# Designing a nanobody against a Burkholderiales restriction endonuclease

Target, a restriction endonuclease from Burkholderiales (possibly one domain of it): MRRIPREWLQYQYLDPEKILLGLREIARTFPLHELHYHSRTLRTRNLRKYGEGRQAALFCFGMSQALGTKVSFAQVERQDYDLVATYELDGDVNFVPVQLKEWAPDFLPSPEPLQVALDKLAKYADSNDLVVAFHLNRETKVTLSELSLPRSIGGLWFYGCTEPSQNHWTLIGDLLKEAVAYEFVHPEV

Starting nanobody binder, numbered sequentially along the chain: QVQLQESGGGLVQAGGSLRLSCAASGRTDSIKKMGWFRQAPGKEREFVAAILFVFGIINYADSVKGRFTISRDNAKNTVYLQMNSLKPEDTAVYYCAANLGPGRLTEFDYWGQGTQVTVSS

Folding the sequences together gives this model.
């Protein structure tokens, strides 16, 4: 039986729905030219933190639909995972470390093949509790049965949205088991 | 409603090839995935292949991997099943299927009427 690290019990866990609503309101309120100015000057770190927080909330909100219960999260500053997700199911409180990954972000003209990105997950050796969540920004045209998947992690999920409104999302997983596709809609006020 | 029409079935010799087509009509802009199933006489309907539209992710049954290829033509709301290296065991009625929601990759709500594929020795 693996014990839950004490630090995980001390984190502030956030509601992904509230985070998504808040981030969308912030994006509507601030002028686009101000965001472009900050990205040109070394404020790329701020855009990265915005993006990471959004990705964490999108994944956890999507997982709440797949699990049928609220999934809350805490972002962490660690090399081996980006967040800890928590949820209650059947009377048990669960804690799951999650590593966020992104494939083919819009600014890349020629993304690496998805299999190459998956192969890099081999660095997470002996990580049977780790869930890796890959944000897919483009069509893969990949055959699931032809993917070489890591066996050193506890779960693998794909999620993404290809429409410009960024409202309709798909979540697919667990790819290490029989994958199921779930659909979720970005929350609105 | 979605309507599905298969075509391309027929008689072919073992080792041969055949291409099935499935044209979708109706509310085709809501289709999230399409796939192919088959049913031989006296057997349960079995999954063959599926494509999930949002990412272009494909799944095949083990019995057809490497021999069959599913593909999609978005402009015509059509999916294809290219069947190569056909065996007598592939003889079945082949059904096109579609779903408006993603769900399990093998779960479908809309079905075509089927097209017969017969592979002779």
């Amino acid at each position: 039986m693996r014990r839950i690290p004490r630090e995980w019990l001390q984190y502030q866990y956030l509601d992904p729905e509230k985070i998504l609503l808040g981030l969308r309101e912030i994006a509507r309120t601030f002028p686009l030219h101000e965001l472009h100015y900050h990205s040109r000057t070394l404020r790329t770190r701020n855009l990265r933190k915005y993006g990471e927080g959004r990705q964490a909330a999108l994944f956890c909100f999507g997982m709440s639909q797949a699990l049928g219960t609220k999934v809350s999260f805490a972002q962490v500053e660690r090399q081996d995972y980006d967040l800890v997700a928590t949820y209650e199911l059947d009377g048990d409180v669960n804690f799951v470390p999650v590593q966020l990954k992104e494939w083919a972000p819009d600014f890349l003209p020629s993304p690496e093949p998805l299999q190459v990105a998956l192969d890099k997950l081999a660095k997470y050796a002996d990580s049977n509790d780790l869930v890796v969540a890959f944000h897919l920004n483009r069509e893969t045209k990949v055959t699931l049965s032809e993917l070489s998947l890591p066996r050193s992690i506890g779960g693998l999920w794909f999620y993404g949205c290809t429409e410009p409104s960024q409202n309709h999302w798909t979540l697919i997983g667990d790819l290490l088991k029989e994958a199921v596709a779930y659909e979720f809609v970005h929350p609105e006020v | 409603q979605v309507q599905l029409q298969e075509s391309g079935g027929g008689l072919v010799q073992a080792g041969g090839s055949l291409r099935l087509s499935c044209a979708a009509s109706g509310r085709t802009d809501s289709i999230k995935k399409m796939g192919w199933f088959r049913q031989a006489p006296g057997k349960e309907r079995e999954f063959v292949a599926a494509i999930l539209f949002v990412f272009g992710i494909i799944n095949y049954a083990d019995s057809v991997k490497g021999r069959f290829t599913i593909s999609r033509d978005n402009a015509k709301n059509t999916v294809y099943l290219q069947m190569n290296s056909l065996k007598p065991e592939d003889t079945a009625v082949y059904y096109c299927a579609a779903n408006l929601g993603p769900g399990r990759l093998t779960e479908f709500d809309y079905w075509g009427q089927g097209t017969q594929v017969t592979v002779s020795s």

Every structure and binding effect described here is predicted by computation rather than measured.

## Mutant 1: G103S

Problem: Does the binder substitution G103S reduce binding to the target?

Solution: No, predicted binding holds. This CDR3 position hydrogen-bonds to target A181, backbone to backbone, and serine preserves that bond. Binder P102 loses contact with target E183. The starting design stays.

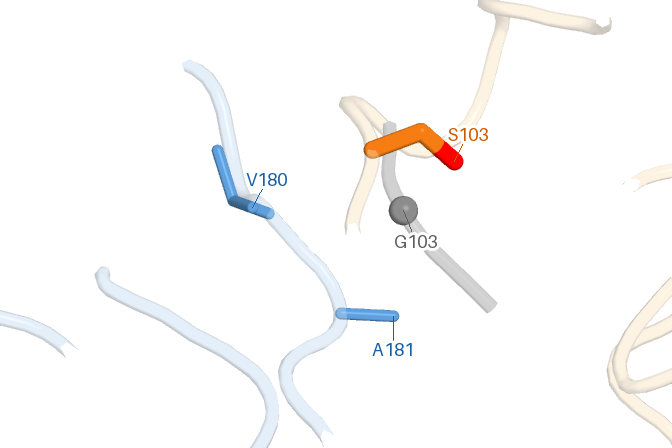
G103S beside target V180 and A181, with the old side chain gray, the new one orange and target residues blue. Here and below, any dashes link polar atoms that lie close in one sampled model; the text goes by what most predictions agree on, which may be fewer bonds.

## Mutant 2: I58T

Problem: Is I58T something I'd regret ordering, binding-wise?

Solution: Not really; modelled binding is about the same. In CDR2, threonine keeps the backbone bonds to target V142 and L144 and trades packing against T143 for a hydrogen bond, apparently an even exchange. It is not carried forward.

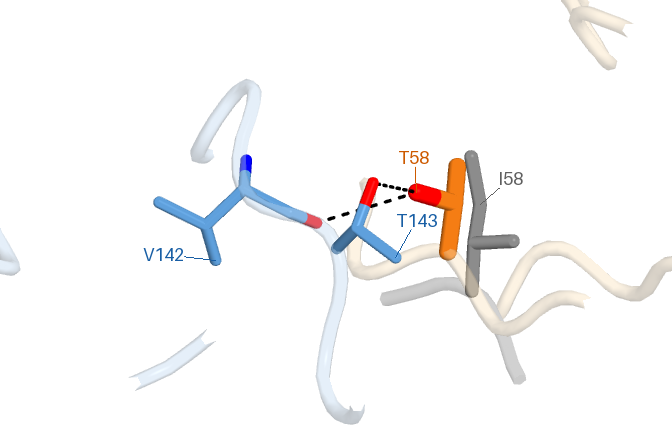
I58T with target V142 and T143.

## Mutant 3: G56K

Problem: Does G56K represent an improvement in binding?

Solution: No; predicted binding is neither better nor worse. Lysine at this CDR2 position reaches target E139, while the backbone bond shifts from target K141 to V142. Binder F55 loses its bonds to target T140, possibly offsetting the new contacts. Glycine stays.

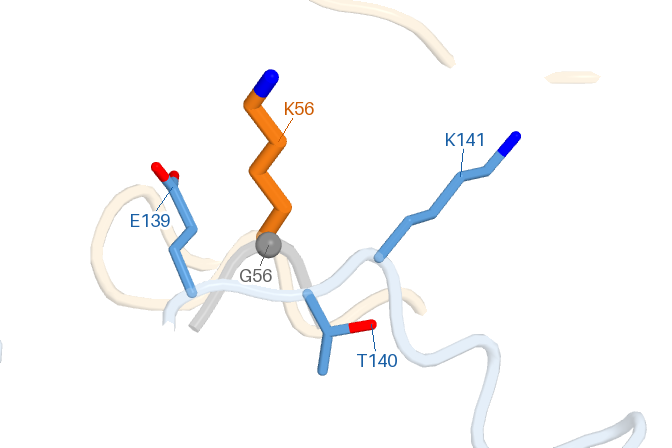
G56K with target E139, T140 and K141.

## Mutant 4: V54F and F55N

Problem: Please excuse the basic question, but what do V54F and F55N do to affinity?

Solution: They reduce predicted affinity and are dropped. In CDR2, V54 rests against target T170, and F55 against a largely nonpolar patch including target L136, Y159 and I172. The mutant cannot be placed reliably. Small, polar asparagine may suit that patch poorly, or phenylalanine may crowd position 54.

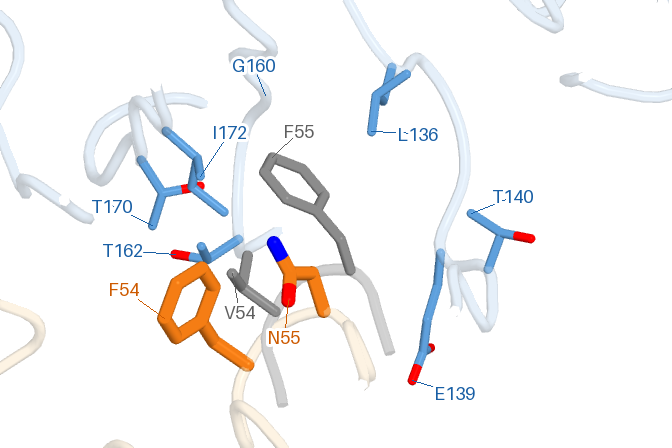
V54F and F55N with target residues including L136, T170 and I172.

## Mutant 5: G103Q

Problem: Does G103Q weaken binding?

Solution: Yes, it is predicted to, so glycine stays. G103 pairs with the target strand at A181, whereas the mutant has no dependable modelled position. Since serine is tolerated, glutamine may simply be too large here.

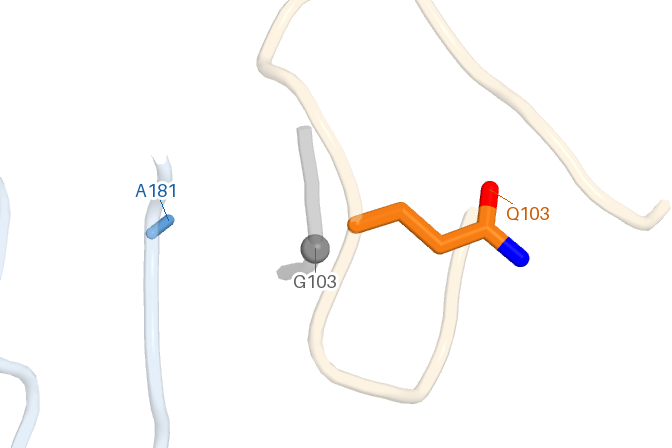
G103Q with target A181.

## Mutant 6: N59G

Problem: Would I regret ordering N59G?

Solution: Not really; computed binding is essentially unchanged. N59 in CDR2 only grazes target L144, so there seems little to lose when glycine makes no lasting contact. The substitution is not kept.

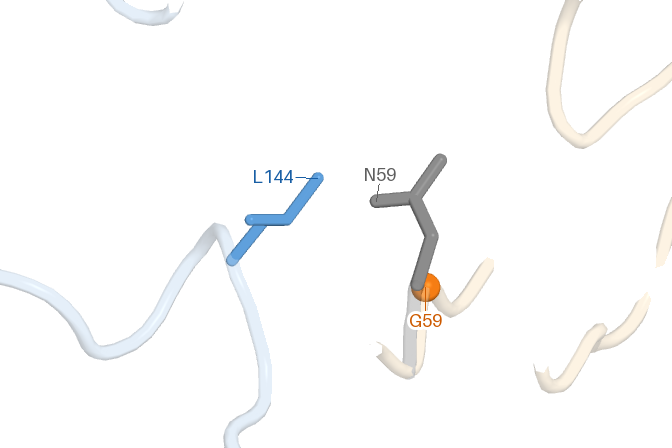
N59G with target L144.

## Mutant 7: L105M

Problem: Is the L105M mutant an improvement in binding?

Solution: No; it is expected to bind about equally well. Leucine in CDR3 brushes target L144 and A179, and methionine only A179. Exchanging hydrophobic side chains at so light a contact seems to matter little. Leucine stays.

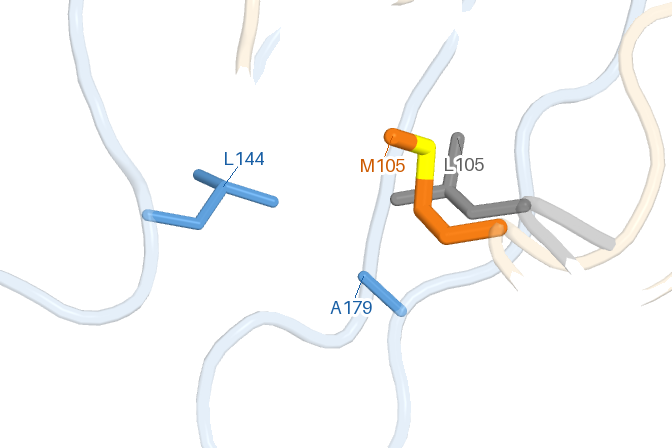
L105M with target L144 and A179.

## Mutant 8: L52K

Problem: A basic question: what does L52K do to affinity?

Solution: It sharply reduces predicted affinity and is discarded. L52 in CDR2 lies against target I172, and no convincing complex emerges with lysine. Burying a charge beside that hydrophobic strand residue is a plausible cause.

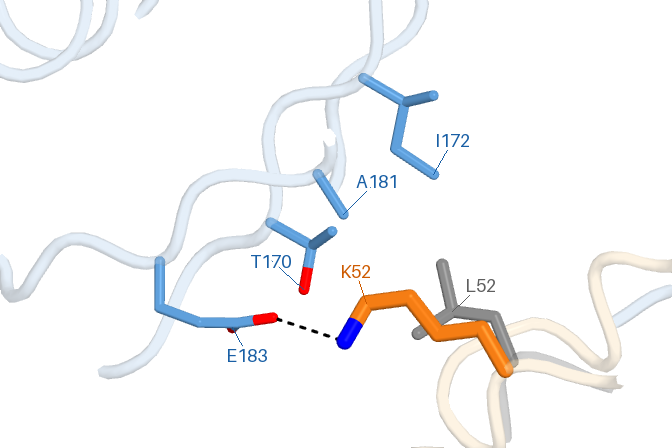
L52K with target T170, I172, A181 and E183.

## Mutant 9: I57V and G103A

Problem: Do I57V and G103A together reduce binding?

Solution: Yes, predicted binding falls, and neither is kept. I57 in CDR2 touches target L144 and F158, while binder G103 bonds to target A181. The mutant's placement is uncertain. Valine may reach less far, or alanine may disturb CDR3, but the effects cannot be separated.

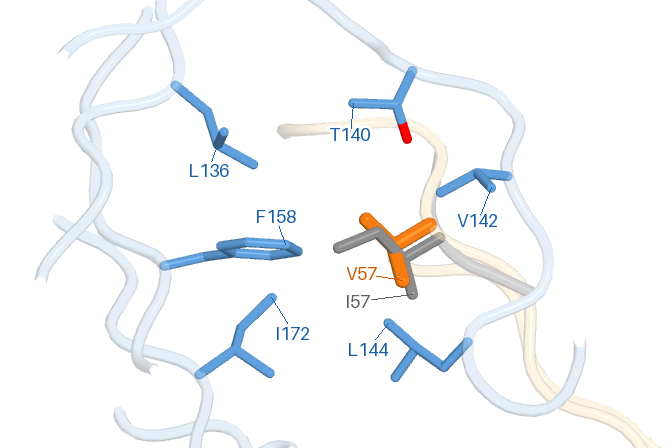
I57V with target residues including V142, L144 and F158.

## Mutant 10: P102L

Problem: Is P102L something I'd regret ordering?

Solution: No, it greatly improves predicted binding and gives the best design so far. Proline in CDR3 contacts target Y182 and E183; leucine contacts A181 and E183 on the same strand. Its longer hydrophobic side chain and freer backbone may let the loop settle better.

Elsewhere, binder K65 gains a hydrogen bond to the backbone of target S145. Binder F55 gains target T162 but loses Y159 and I172, and binder L52 also leaves I172, so the benefit may involve a wider adjustment.

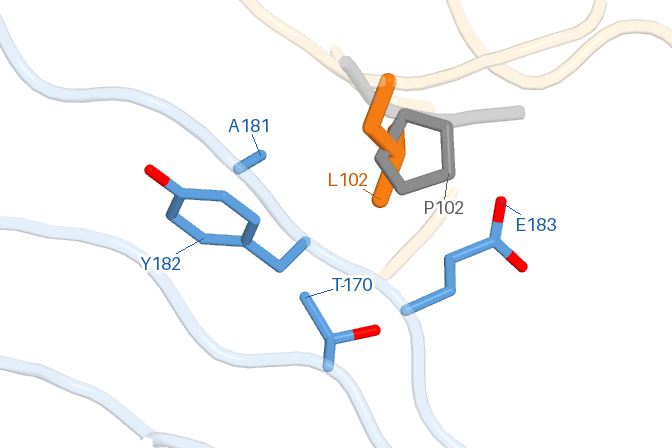
P102L with target T170, A181, Y182 and E183.

## Mutant 11: F55R

Problem: Does adding F55R to the P102L design improve binding?

Solution: Yes, an improvement is predicted, and F55R joins the best design so far. Like phenylalanine, arginine lies against target L136, T162 and T170. It gives up backbone pairing with target T140 and K141, and instead hydrogen-bonds through its side chain to the backbone of target R138 and T140. A long nonpolar stem with a polar tip seems to suit this patch bordered by a loop. Binder N59 and Y60 also gain bonds to target S145.

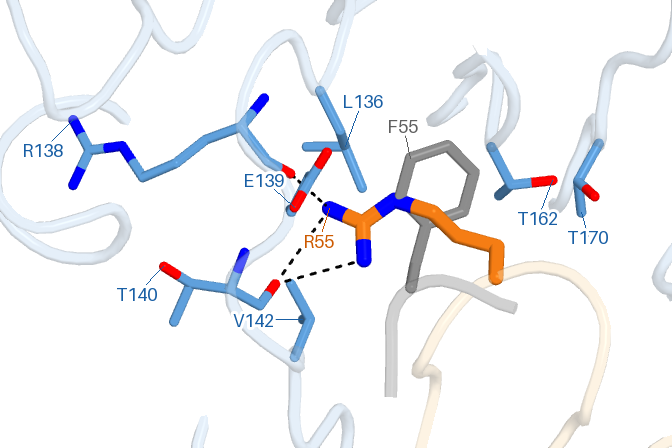
F55R with target residues including L136, R138 and T140.

## Mutant 12: R55L and I57L

Problem: Forgive the simple question, but how do R55L and I57L affect affinity?

Solution: They greatly lower computed affinity and are dropped. L55 touches target G160 and T170 and bonds to T140 through its backbone, but cannot make arginine's side-chain bonds. L57 moves from target V142 and L144 to I172, and binder G56 loses its bond to target V142. Either substitution could be responsible.

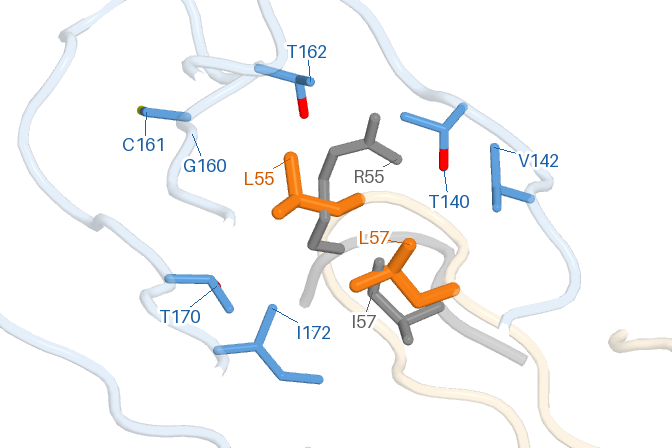
R55L and I57L with target residues including T140, G160, T170 and I172.

## Mutant 13: G56E

Problem: Does G56E reduce binding?

Solution: No, modelled binding holds. Glutamate retains the backbone bond to target V142 and adds contact with K141, with no evident benefit from their opposite charges. Position 56 has now tolerated either charge, suggesting room for a side chain. G56E is not adopted.

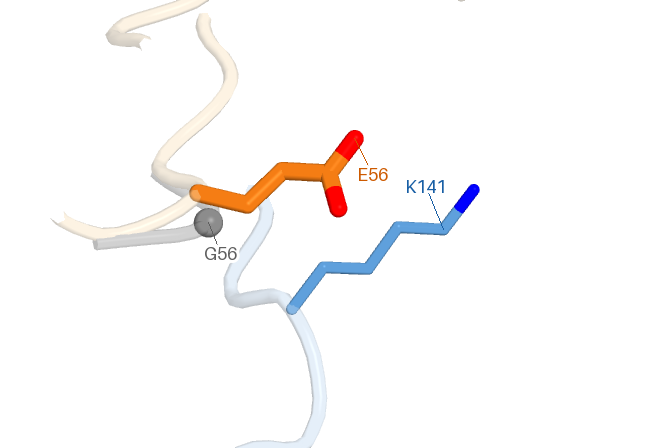
G56E with target K141.

## Mutant 14: I57W

Problem: Binding-wise, would I regret ordering I57W?

Solution: Probably; predicted binding gets worse. Tryptophan keeps target V142, leaves L144 and reaches L136, T170 and I172. Meanwhile, binder R55 and G56 lose their bonds to target T140 and V142, respectively. The bulky ring may gain its contacts by displacing its neighbours. Isoleucine stays.

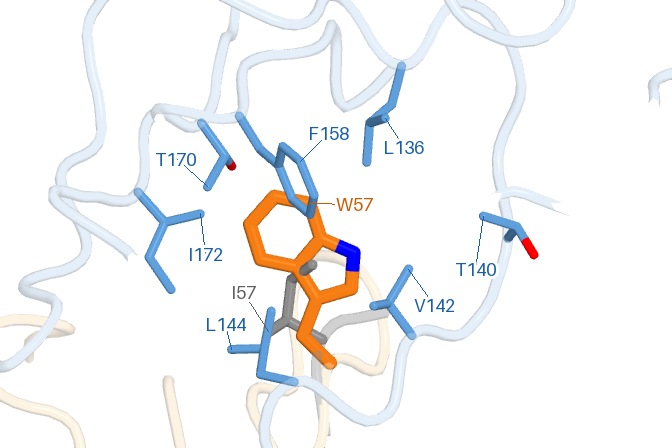
I57W with target residues including L136, V142, L144 and I172.

## Mutant 15: N59G and L105V

Problem: Do N59G and L105V represent an improvement in binding?

Solution: No, a large regression is predicted, and both are discarded. In the best design so far, N59 bonds to the backbone of target S145 and L105 rests on target I172. Glycine and valine leave only glancing contacts, and binder R55 and G56 lose their bonds to target T140 and V142. N59G is harmless in mutant 6, but has no S145 bond to lose there, so L105V cannot be singled out.

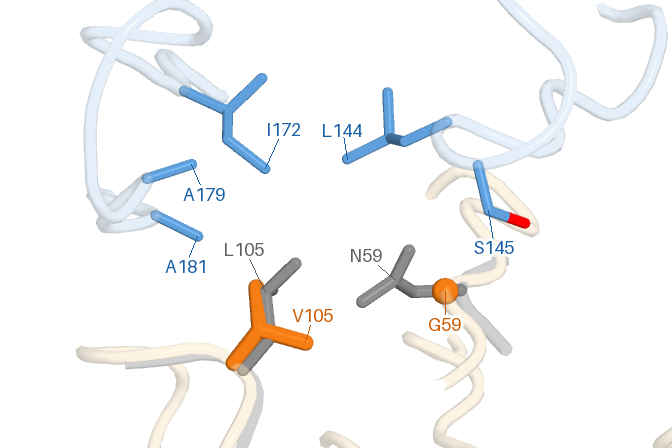
N59G and L105V with target residues including S145, I172 and A179.

## Mutant 16: I58L

Problem: Put simply, what does I58L do to affinity?

Solution: It leaves predicted affinity about where it is. Leucine preserves the backbone bonds to target V142 and L144 and the packing against T143. Together with I58T, this suggests that the backbone matters more here than the exact side chain. Isoleucine stays.

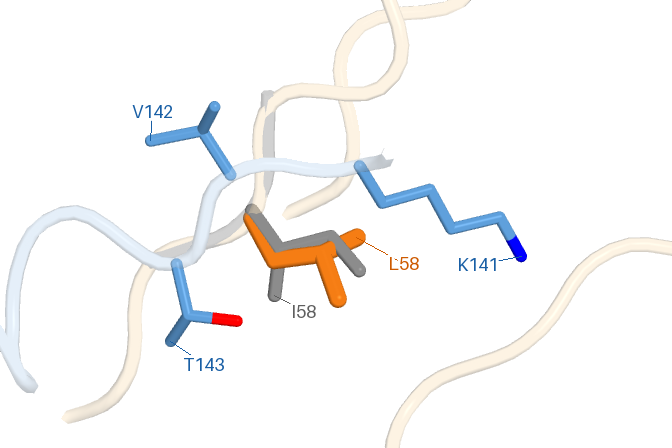
I58L with target K141, V142 and T143.

## Mutant 17: I51P and G56A

Problem: Do I51P and G56A reduce binding?

Solution: Yes, predicted binding drops steeply, and neither is kept. I51 in CDR2 has no persistent target contact, while binder G56 bonds to target V142. The mutant yields no reliable complex. Because position 56 accepts larger residues, proline is the likelier cause: it lacks a backbone NH and may distort the start of CDR2.

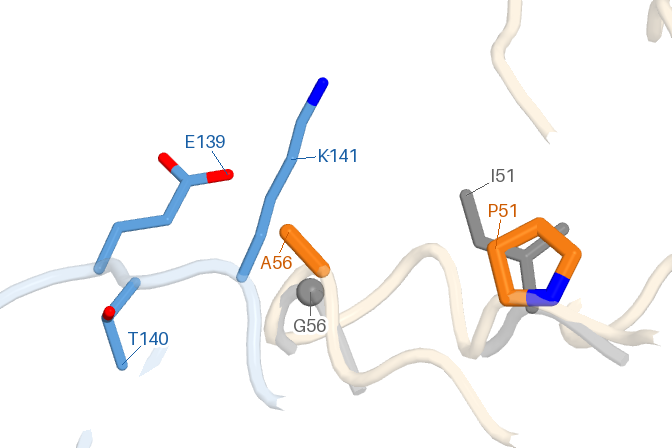
I51P and G56A with target E139, T140 and K141.

## Mutant 18: V54A and G56T

Problem: Are V54A and G56T a pair I'd regret ordering?

Solution: No, they improve predicted binding, and both are kept. Alanine touches target T162 in place of valine's contact with T170. Threonine retains the backbone bond to target V142 and adds packing against K141, while binder I57 gains target I172. CDR2 may sit more snugly, but neither substitution is tested alone, so the credit belongs to the pair.

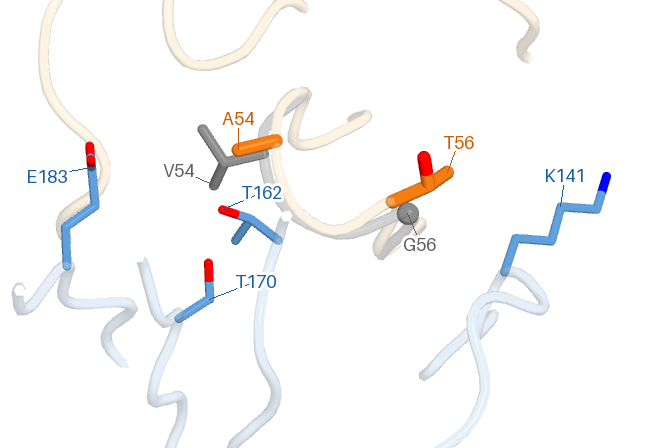
V54A and G56T with target K141, T162, T170 and E183.

## The resulting design

The best design overall carries V54A, F55R, G56T and P102L, and is predicted to bind far better than the start, with a confidently modelled interface.

Final sequence: QVQLQESGGGLVQAGGSLRLSCAASGRTDSIKKMGWFRQAPGKEREFVAAILFARTIINYADSVKGRFTISRDNAKNTVYLQMNSLKPEDTAVYYCAANLGLGRLTEFDYWGQGTQVTVSS

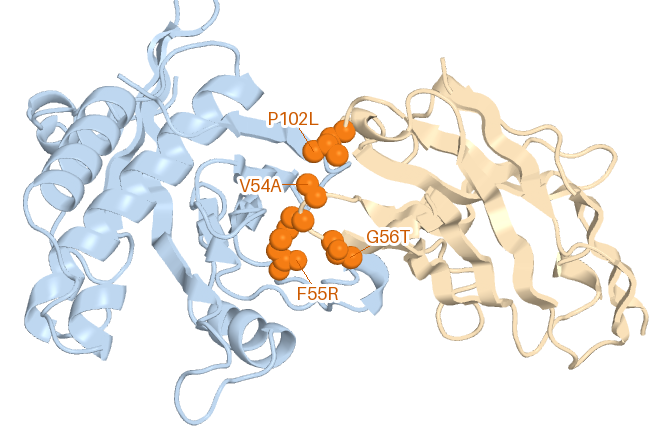
The whole final complex, with the target pale blue, the binder pale orange and the side chains that differ from the start as orange spheres.

## What this target wants from a binder

The predictions favor backbone pairing at two sites: binder T56 and I58 with target V142 and L144, and binder G103 with target A181. Around these, the clearest side-chain preferences are leucine over proline at binder 102, lying along target A181 to E183, and arginine at binder 55, combining packing with hydrogen bonds to the target's R138 to T140 loop. Alanine at binder 54 and threonine at 56 are favored as a pair.

They also favor keeping medium-sized hydrophobic residues, binder I57 and L105, near target I172, and polar N59 beside target S145. Binder positions 56 and 58 accept some variety. Binder K32 forms a salt bridge with target E183, and framework Y60 and K65 bond to target S145, though none of these is varied.

In the binder, the predictions argue against lysine at 52, tryptophan at 57 and glutamine at 103. Less certainly, because the evidence comes from paired substitutions, they discourage proline at 51, asparagine or leucine at 55, valine or leucine at 57, and shrinking 59 and 105 together.